# Swaps in a nanobody against a cupin domain-containing protein

The target is a cupin domain-containing protein from Candidatus Kryptonia.

Target sequence: MKLTRWDKSYKPDVEELKNILRSEGMTPYIWMDEPGTYYGNHSHAFDEVRWVVSGKMRYGVNNEEFVLGPGDRLDLPAGTIHWARVEGDEPVVYLCASK

Starting nanobody, numbered sequentially rather than by an antibody scheme: QVQLQESGGGLVQPGGSLRLSCTASESLFRRSNMGWYRQISGKERELVARIVKGIDLEDYSDSVKGRFTITRDNTKNTVYLQMNSLKRGDTAVYYCNALFKVGGPGKEIWGQGTQVTVSS

A model of the two together, with the target as the first chain:
Amino acid sequence: MKLTRWDKSYKPDVEELKNILRSEGMTPYIWMDEPGTYYGNHSHAFDEVRWVVSGKMRYGVNNEEFVLGPGDRLDLPAGTIHWARVEGDEPVVYLCASK
Amino acid sequence: QVQLQESGGGLVQPGGSLRLSCTASESLFRRSNMGWYRQISGKERELVARIVKGIDLEDYSDSVKGRFTITRDNTKNTVYLQMNSLKRGDTAVYYCNALFKVGGPGKEIWGQGTQVTVSS
Repeated sequence: MKLTRWDKSYKPDVEELKNILRSEGMTPYIWMDEPGTYYGNHSHAFDEVRWVVSGKMRYGVNNEEFVLGPGDRLDLPAGTIHWARVEGDEPVVYLCASK
Repeated sequence: QVQLQESGGGLVQPGGSLRLSCTASESLFRRSNMGWYRQISGKERELVARIVKGIDLEDYSDSVKGRFTITRDNTKNTVYLQMNSLKRGDTAVYYCNALFKVGGPGKEIWGQGTQVTVSS
């Protein structure tokens, strides 16, 4: 897995992030989850990317927990078992893509 | 089984307008990003417009931005595509699409399609 933290002084722009994912050969879509949303432990048969635009999402991967905030990107190889939960009281908006 | 009910296609002159509608079951509508794709004859199906569930965020293709507007009516579980300033190049079969998640992965359901023809 690869976790890339946002290190820019400006807020992430969804169109900029979509264009980056498209240049990497992916077809991203925007998704929103409400507070309280939880995806229990699961895996995918494909490589996946999650890139947060606003709000926060907590992930559990390989006995580690971390929170993705605006601009943070998570790349998960196929077969990686993980769970995810909306962090805090605000909705999370993020880009989903697979390869 | 047809899970999406589309209507509103037809024949229109260049510069004219049409409104497409697509109705889903309450459960599918509530959990899905609803949208429209089109297939121009001889080309791949392409995104036209999509509205993100639960927020006022729309995603338009560049070719329709400023001319088409996607809206939703949550009381009727219906999404609309208002198509203004239609051009001959908008002639296509338009498909309603529902994108939702099952345990994490995205899944899609497609309507049967409705023909839009822009011709004089």

Every structure and binding effect described here is computed, and none has been measured.

## Round 1: lysine 53 to glutamate, isoleucine 55 to valine

In the nanobody's CDR2 loop, Lys53 rests on target Trp31 and hydrogen-bonds to the backbone of target Met32, while Ile55 lies against Met32. How does this pair of swaps compare with the parent, meaning the best design so far?

Result: A large predicted loss, with no reliable binding pose. Either the charge reversal or the smaller hydrophobic side chain could be responsible. The starting design remains the parent.

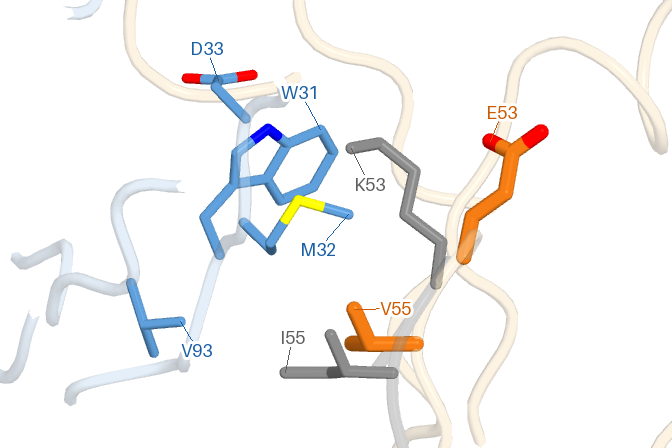
Lysine 53 to glutamate and isoleucine 55 to valine near target Trp31, Met32, Asp33 and Val93, with old side chains gray, new ones orange and target residues blue. Here and below, any dashes link polar atoms that lie close in one sampled model; the text counts only contacts that most of the models share.

## Round 2: glycine 54 to aspartate, leucine 99 to isoleucine

Gly54 in CDR2 grazes target Met32, and Leu99 in CDR3 leans on target Tyr29. What follows from adding an acid and moving a branch point?

Result: The pair is computed to be strongly unfavorable. The model cannot place the nanobody confidently, and the two effects cannot be separated.

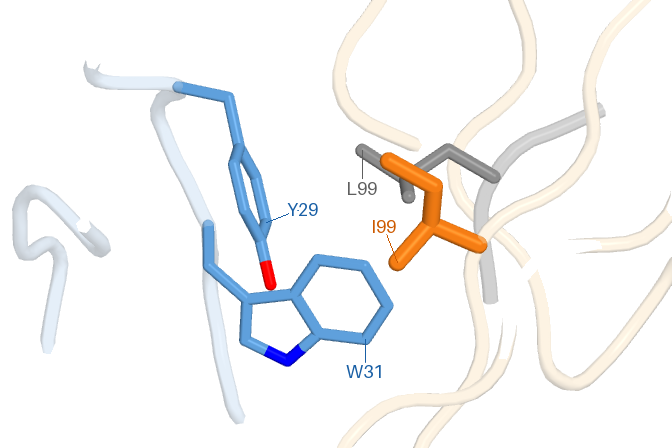
Leucine 99 to isoleucine beside target Tyr29 and Trp31.

## Round 3: glycine 54 to arginine

What if Gly54, at the edge of target Met32, alone becomes long and positive?

Result: This variant is far less likely to bind, by the model, and again has no dependable pose. Since both charges fare badly here, the loop may need glycine's small size or backbone freedom.

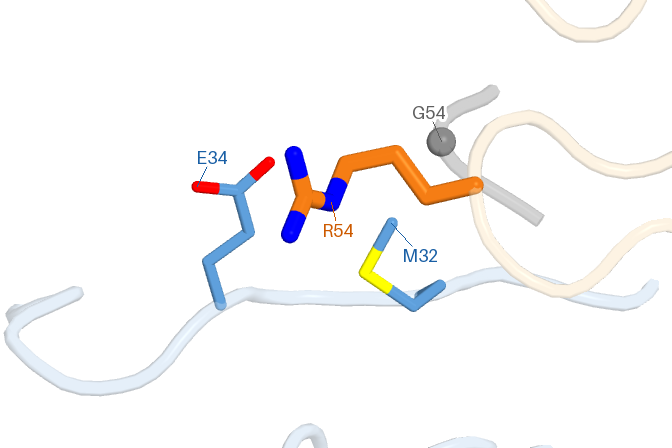
Glycine 54 to arginine near target Met32 and Glu34.

## Round 4: asparagine 33 to glycine

Asn33 in CDR1 hydrogen-bonds to the backbone of target Ile30 and presses on target Trp31. What does removing its side chain do?

Result: The swap is predicted to be very damaging, and no trustworthy pose emerges. The amide probably anchors the nanobody to this target strand.

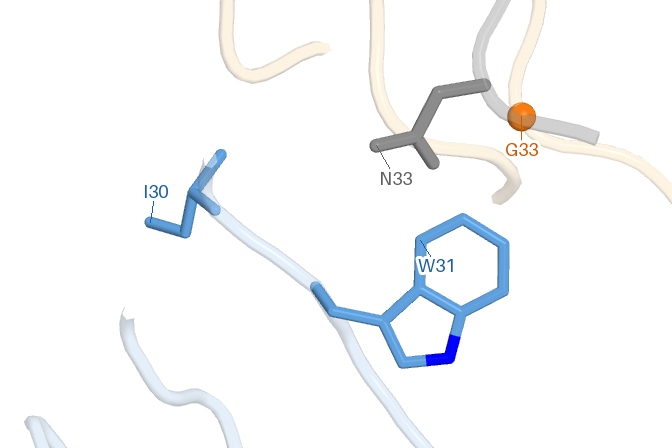
Asparagine 33 to glycine beside target Ile30 and Trp31.

## Round 5: leucine 99 to valine, glycine 106 to histidine

In CDR3, Leu99 sits against target Tyr29, which Gly106 only brushes. How does shrinking one and enlarging the other play out?

Result: The predicted loss is large. Val99 contacts target Trp31 instead, and His106 hydrogen-bonds to Tyr29 while touching both it and target Cys96. The nanobody's Lys101 loses its contact with Tyr29. The new contacts may come at the cost of a better original arrangement.

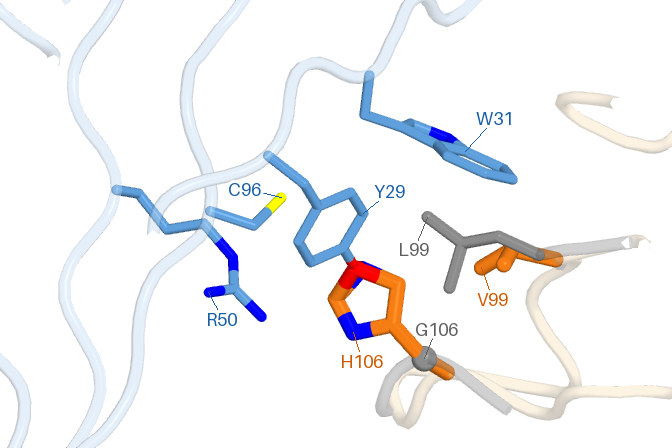
Leucine 99 to valine and glycine 106 to histidine among target Tyr29, Trp31, Arg50 and Cys96.

## Round 6: isoleucine 55 to leucine, phenylalanine 100 to tryptophan

Ile55 covers target Met32, and Phe100 in CDR3 hardly reaches target Trp31. What comes of two swaps that keep their chemical class?

Result: Together they are computed to be highly unfavorable. Leu55 keeps Met32 and adds target Val93, while Trp100 stays peripheral. The nanobody's Lys101 trades target Tyr29 for packing against Tyr94 and Cys96. That shift echoes round 5, but the contacts do not clearly explain the loss.

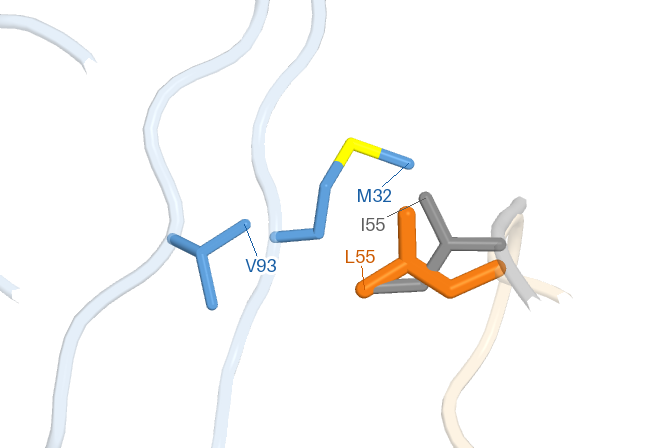
Isoleucine 55 to leucine beside target Met32 and Val93.

## Round 7: aspartate 59 to lysine

Asp59 in CDR2 faces a target helix, forming a salt bridge with Lys18 while lying near the like-charged Glu15. How does the opposite charge fare?

Result: By the model, the nanobody is much less likely to bind, and its pose is uncertain. Pairing with Lys18 seems to matter more than relieving repulsion from Glu15.

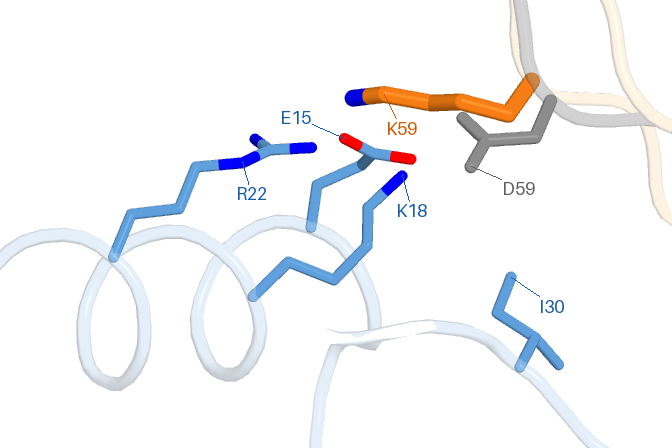
Aspartate 59 to lysine, laid onto the parent's pose, near target Glu15, Lys18, Arg22 and Ile30.

## Round 8: valine 52 to tyrosine

Val52 in CDR2 nestles against target Ile30. What does an aromatic ring do here?

Result: It brings a large predicted loss. Tyr52 still meets Ile30, but the nanobody's Leu57 no longer does, and its Leu99 picks up target Trp31. The ring probably crowds a spot suited to a compact residue.

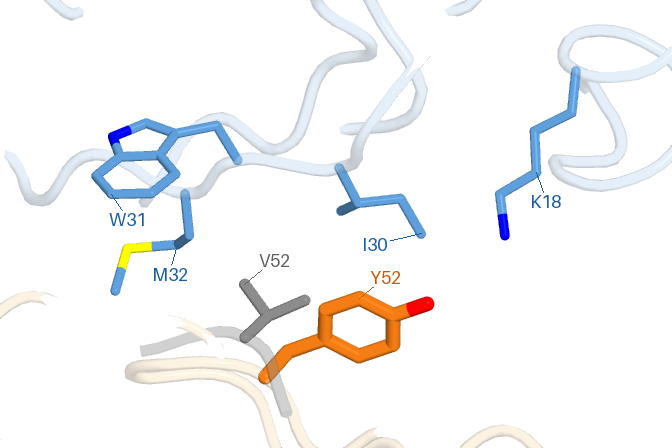
Valine 52 to tyrosine near target Lys18, Ile30, Trp31 and Met32.

## Round 9: lysine 53 to valine

Lys53 lies along target Trp31 and bonds to the Met32 backbone. How does a short hydrophobic residue compare?

Result: Valine is predicted to be severely damaging, leaving no credible pose. Consistent with round 1, the position may need length, positive charge or both.

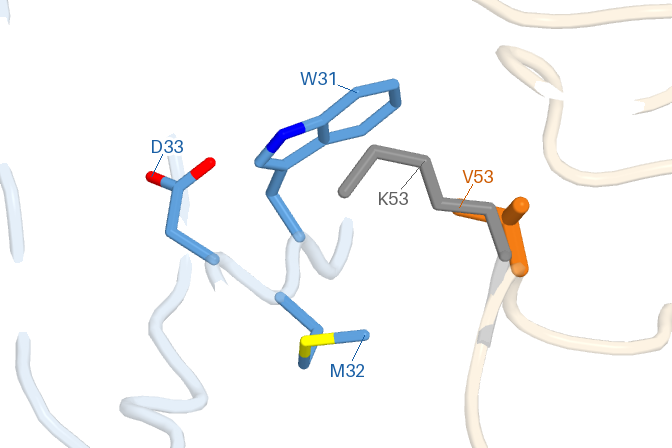
Lysine 53 to valine beside target Trp31, Met32 and Asp33.

## Round 10: aspartate 59 to glutamate

Asp59 pairs with target Lys18, close to target Glu15. What happens when the acid grows by one carbon?

Result: The swap is predicted to be tolerated, and the parent stays. Glu59 keeps both charge interactions and also touches target Ile30. Charge appears more important than exact length.

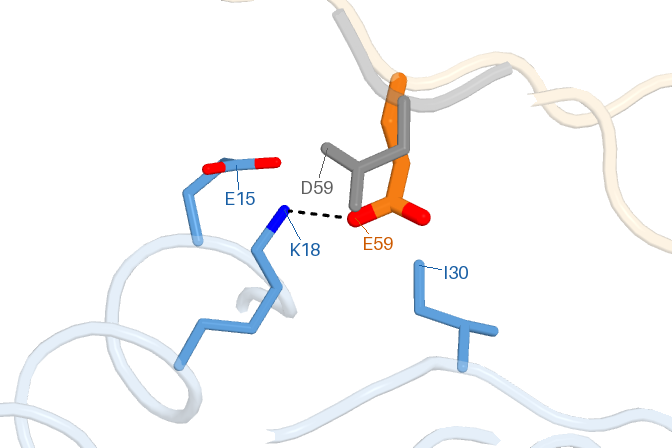
Aspartate 59 to glutamate near target Glu15, Lys18 and Ile30.

## Round 11: lysine 53 to arginine

Lys53 contacts target Trp31 and the Met32 backbone. What does the other long, basic residue do?

Result: It is computed to be about neutral and is not kept. Arg53 retains the backbone hydrogen bond, gives up Trp31 and forms a salt bridge with target Glu34. The exchange may roughly balance.

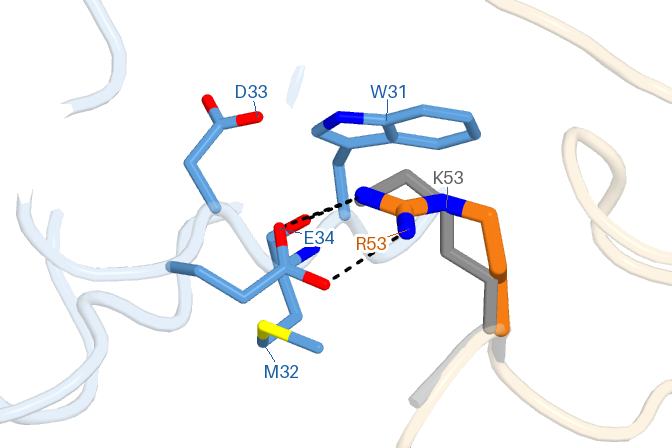
Lysine 53 to arginine alongside target Trp31, Met32, Asp33 and Glu34.

## Round 12: valine 52 to threonine

Val52 makes a hydrophobic contact with target Ile30. How does a polar residue of similar shape compare?

Result: There is no clear predicted gain or loss, so valine stays. Thr52 only skims target Ile30 and Met32. Set beside tyrosine, this suggests that size matters more than tight hydrophobic contact.

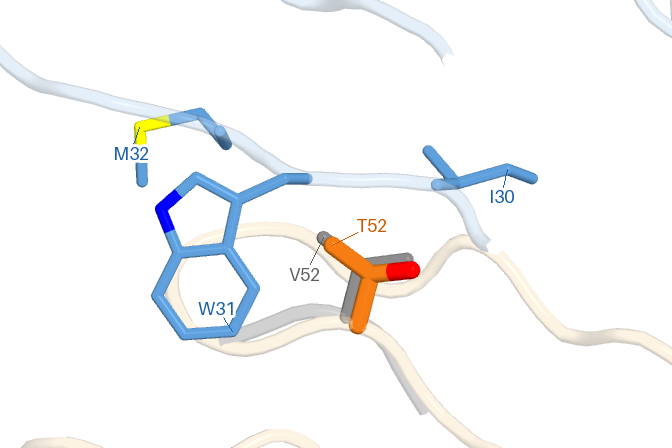
Valine 52 to threonine near target Ile30, Trp31 and Met32.

## Round 13: proline 105 to asparagine

Pro105 in CDR3 rests on His44, in a target loop. What does an amide do in its place?

Result: A predicted gain, and this design becomes the parent. Asn105 hydrogen-bonds to His44. A polar partner probably suits that histidine, though freeing the backbone from proline's ring could also help.

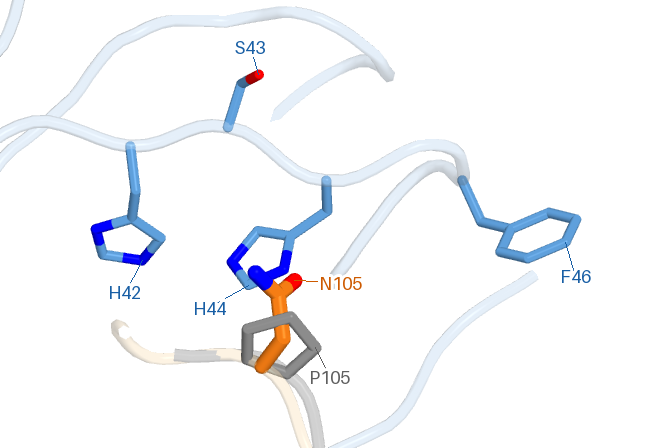
Proline 105 to asparagine near target His42, Ser43, His44 and Phe46.

## Round 14: asparagine 105 to histidine, glycine 106 to alanine

Asn105 now bonds to target His44, and Gly106 grazes target Tyr29. What follows from adding a ring and a methyl group?

Result: The pair is predicted to be advantageous, and both swaps pass into the new parent. His105 both hydrogen-bonds to His44 and packs against it, while Ala106 remains marginal. The double contact is a plausible cause, but alanine might also steady the loop, and neither swap is tested alone.

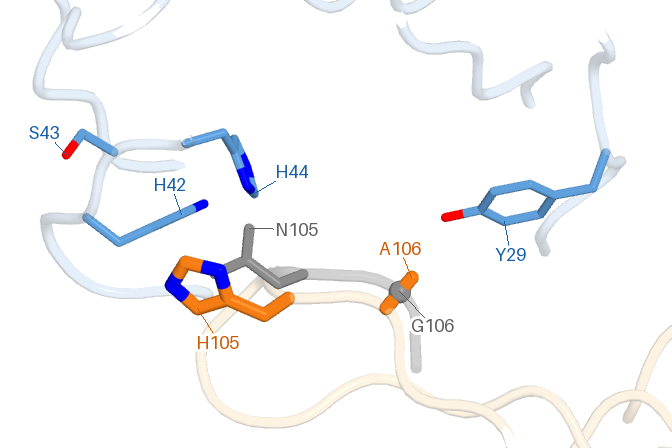
Asparagine 105 to histidine and glycine 106 to alanine near target Tyr29, His42, Ser43 and His44.

## Round 15: leucine 57 to lysine, lysine 101 to arginine

Leu57 in CDR2 touches target Ile30. Lys101 in CDR3 lies among target Tyr29, Trp31 and Tyr39, hydrogen-bonding to Tyr94 near the target's like-charged Arg50. What do these swaps do together?

Result: The variant is about as likely to bind as the parent, by the model, and is not kept. Arg101 hydrogen-bonds to Tyr29 and Tyr94, packs against Trp31, Tyr39 and Tyr94, and forms a salt bridge with target Asp33, still near Arg50. The nanobody's Val52 gains Trp31, but Lys57 only brushes target Val14 and Ile30. The effects may cancel, or both may be small.

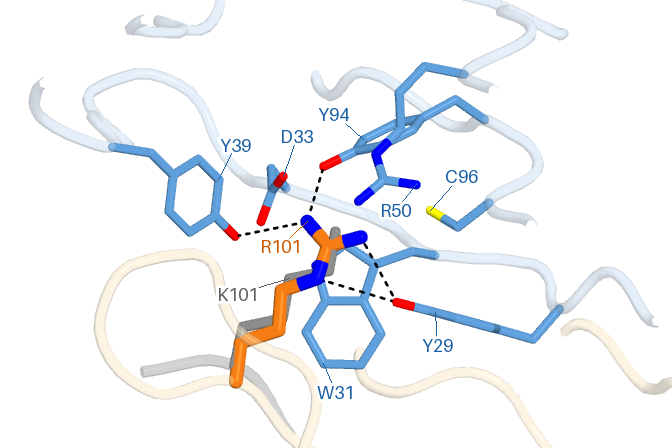
Lysine 101 to arginine among target Tyr29, Trp31, Asp33, Tyr39, Arg50 and Tyr94.

## Round 16: arginine 50 to lysine, aspartate 59 to tyrosine

The nanobody's own Arg50, in CDR2, leans on target Tyr29, and Asp59 pairs with target Lys18. How does changing both turn out?

Result: The combination is computed to be strongly unfavorable. Lys50 makes no lasting target contact, and Tyr59 touches target Ile30 but has no salt bridge. Losing the acid fits rounds 7 and 10 as an explanation, though position 50 may contribute.

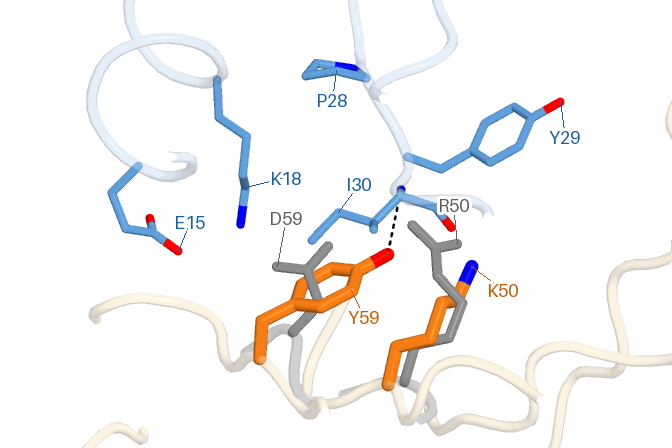
Arginine 50 to lysine and aspartate 59 to tyrosine near target Glu15, Lys18, Pro28, Tyr29 and Ile30.

## Round 17: asparagine 33 to methionine

Asn33 bonds to the backbone of target Ile30 and touches target Trp31. What does a longer, nonpolar side chain do?

Result: The model predicts a large loss. Met33 lies against target Tyr29 and Trp31, and the nanobody's Arg50 gains a hydrogen bond to the backbone of target Pro28. As with glycine, the bond to Ile30 is gone, and extra packing apparently cannot replace it.

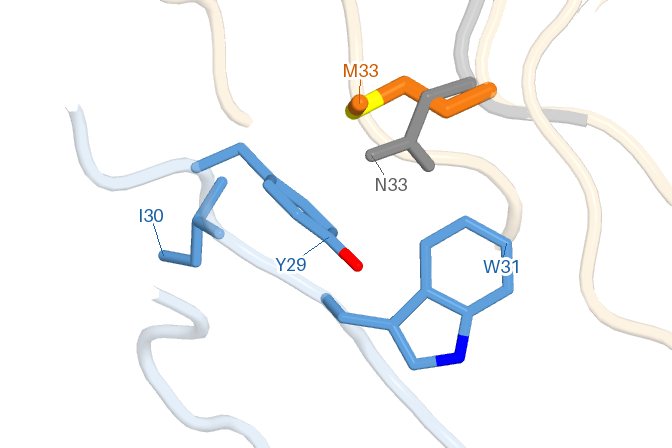
Asparagine 33 to methionine beside target Tyr29, Ile30 and Trp31.

## Round 18: lysine 53 to asparagine, phenylalanine 100 to leucine

Lys53 engages target Trp31 and the Met32 backbone, while Phe100 just skims Trp31. How do two smaller residues fare?

Result: They are predicted to be damaging, though less severely than the earlier losses. Asn53 only grazes Met32, and Leu100 stays peripheral. The missing lysine contacts are the likelier cause, but the pairing leaves that open.

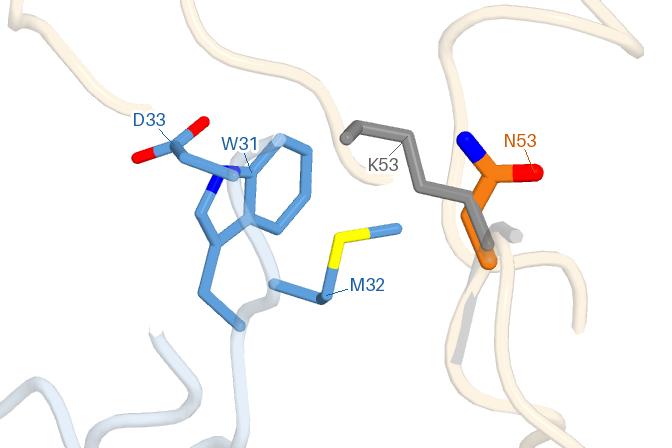
Lysine 53 to asparagine near target Trp31, Met32 and Asp33.

## Round 19: arginine 31 to glutamate, alanine 106 to serine

The nanobody's Arg31, in CDR1, brushes target Trp31, and Ala106 brushes target Tyr29. What comes of reversing a charge and adding a hydroxyl?

Result: Both together are predicted to be tolerated, and the parent stays. The contacts remain faint, which probably explains the indifference.

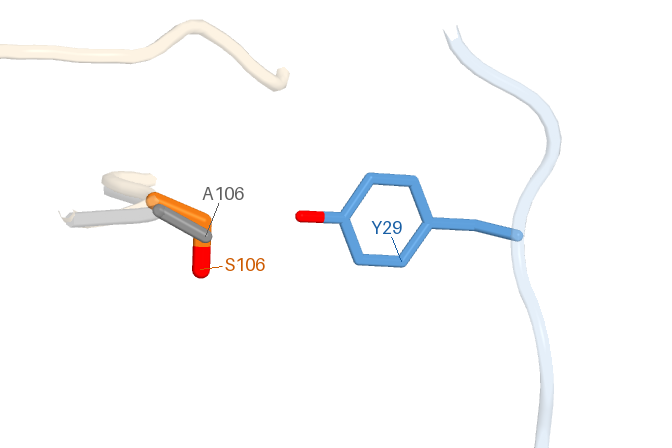
Alanine 106 to serine beside target Tyr29.

## The final design

The best design comes from round 14 and carries proline 105 to histidine and glycine 106 to alanine. It has a confidently modelled interface and a large predicted gain over the start.

Final sequence: QVQLQESGGGLVQPGGSLRLSCTASESLFRRSNMGWYRQISGKERELVARIVKGIDLEDYSDSVKGRFTITRDNTKNTVYLQMNSLKRGDTAVYYCNALFKVGGHAKEIWGQGTQVTVSS

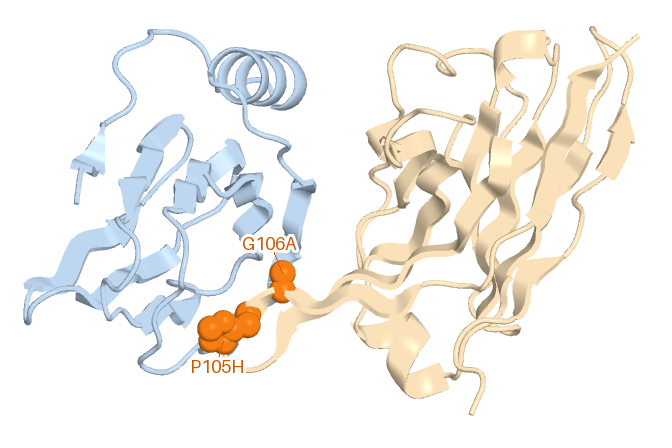
The final complex, with the target pale blue, the nanobody pale orange and side chains that differ from the start as orange spheres.

## What this target wants from a binder

The predictions favor a firm hold on the target strand from Tyr29 to Met32. Nanobody Asn33 supplies an amide for the Ile30 backbone, and a long, basic residue at 53 reaches the Met32 backbone. Position 52 suits a compact side chain, and 54 is best left as glycine. Nanobody Arg50, Ile55 and Leu99 pack along this strand and are safest retained, although they are only changed in pairs with other swaps.

Around that core, the model favors an acid at 59 for target Lys18, and lysine or possibly arginine at 101 among the target's aromatic rings. At 105 it favors a hydrogen-bonding partner for target His44, with histidine beside Ala106 doing best. Nanobody positions 31 and 57 appear more forgiving, and 106 accepts small residues.

The predictions argue against losing the backbone hydrogen bonds, removing the acid at 59, or putting bulk at 52 or 54. Extra contacts alone are a poor guide, since several variants gain them and still show a predicted loss.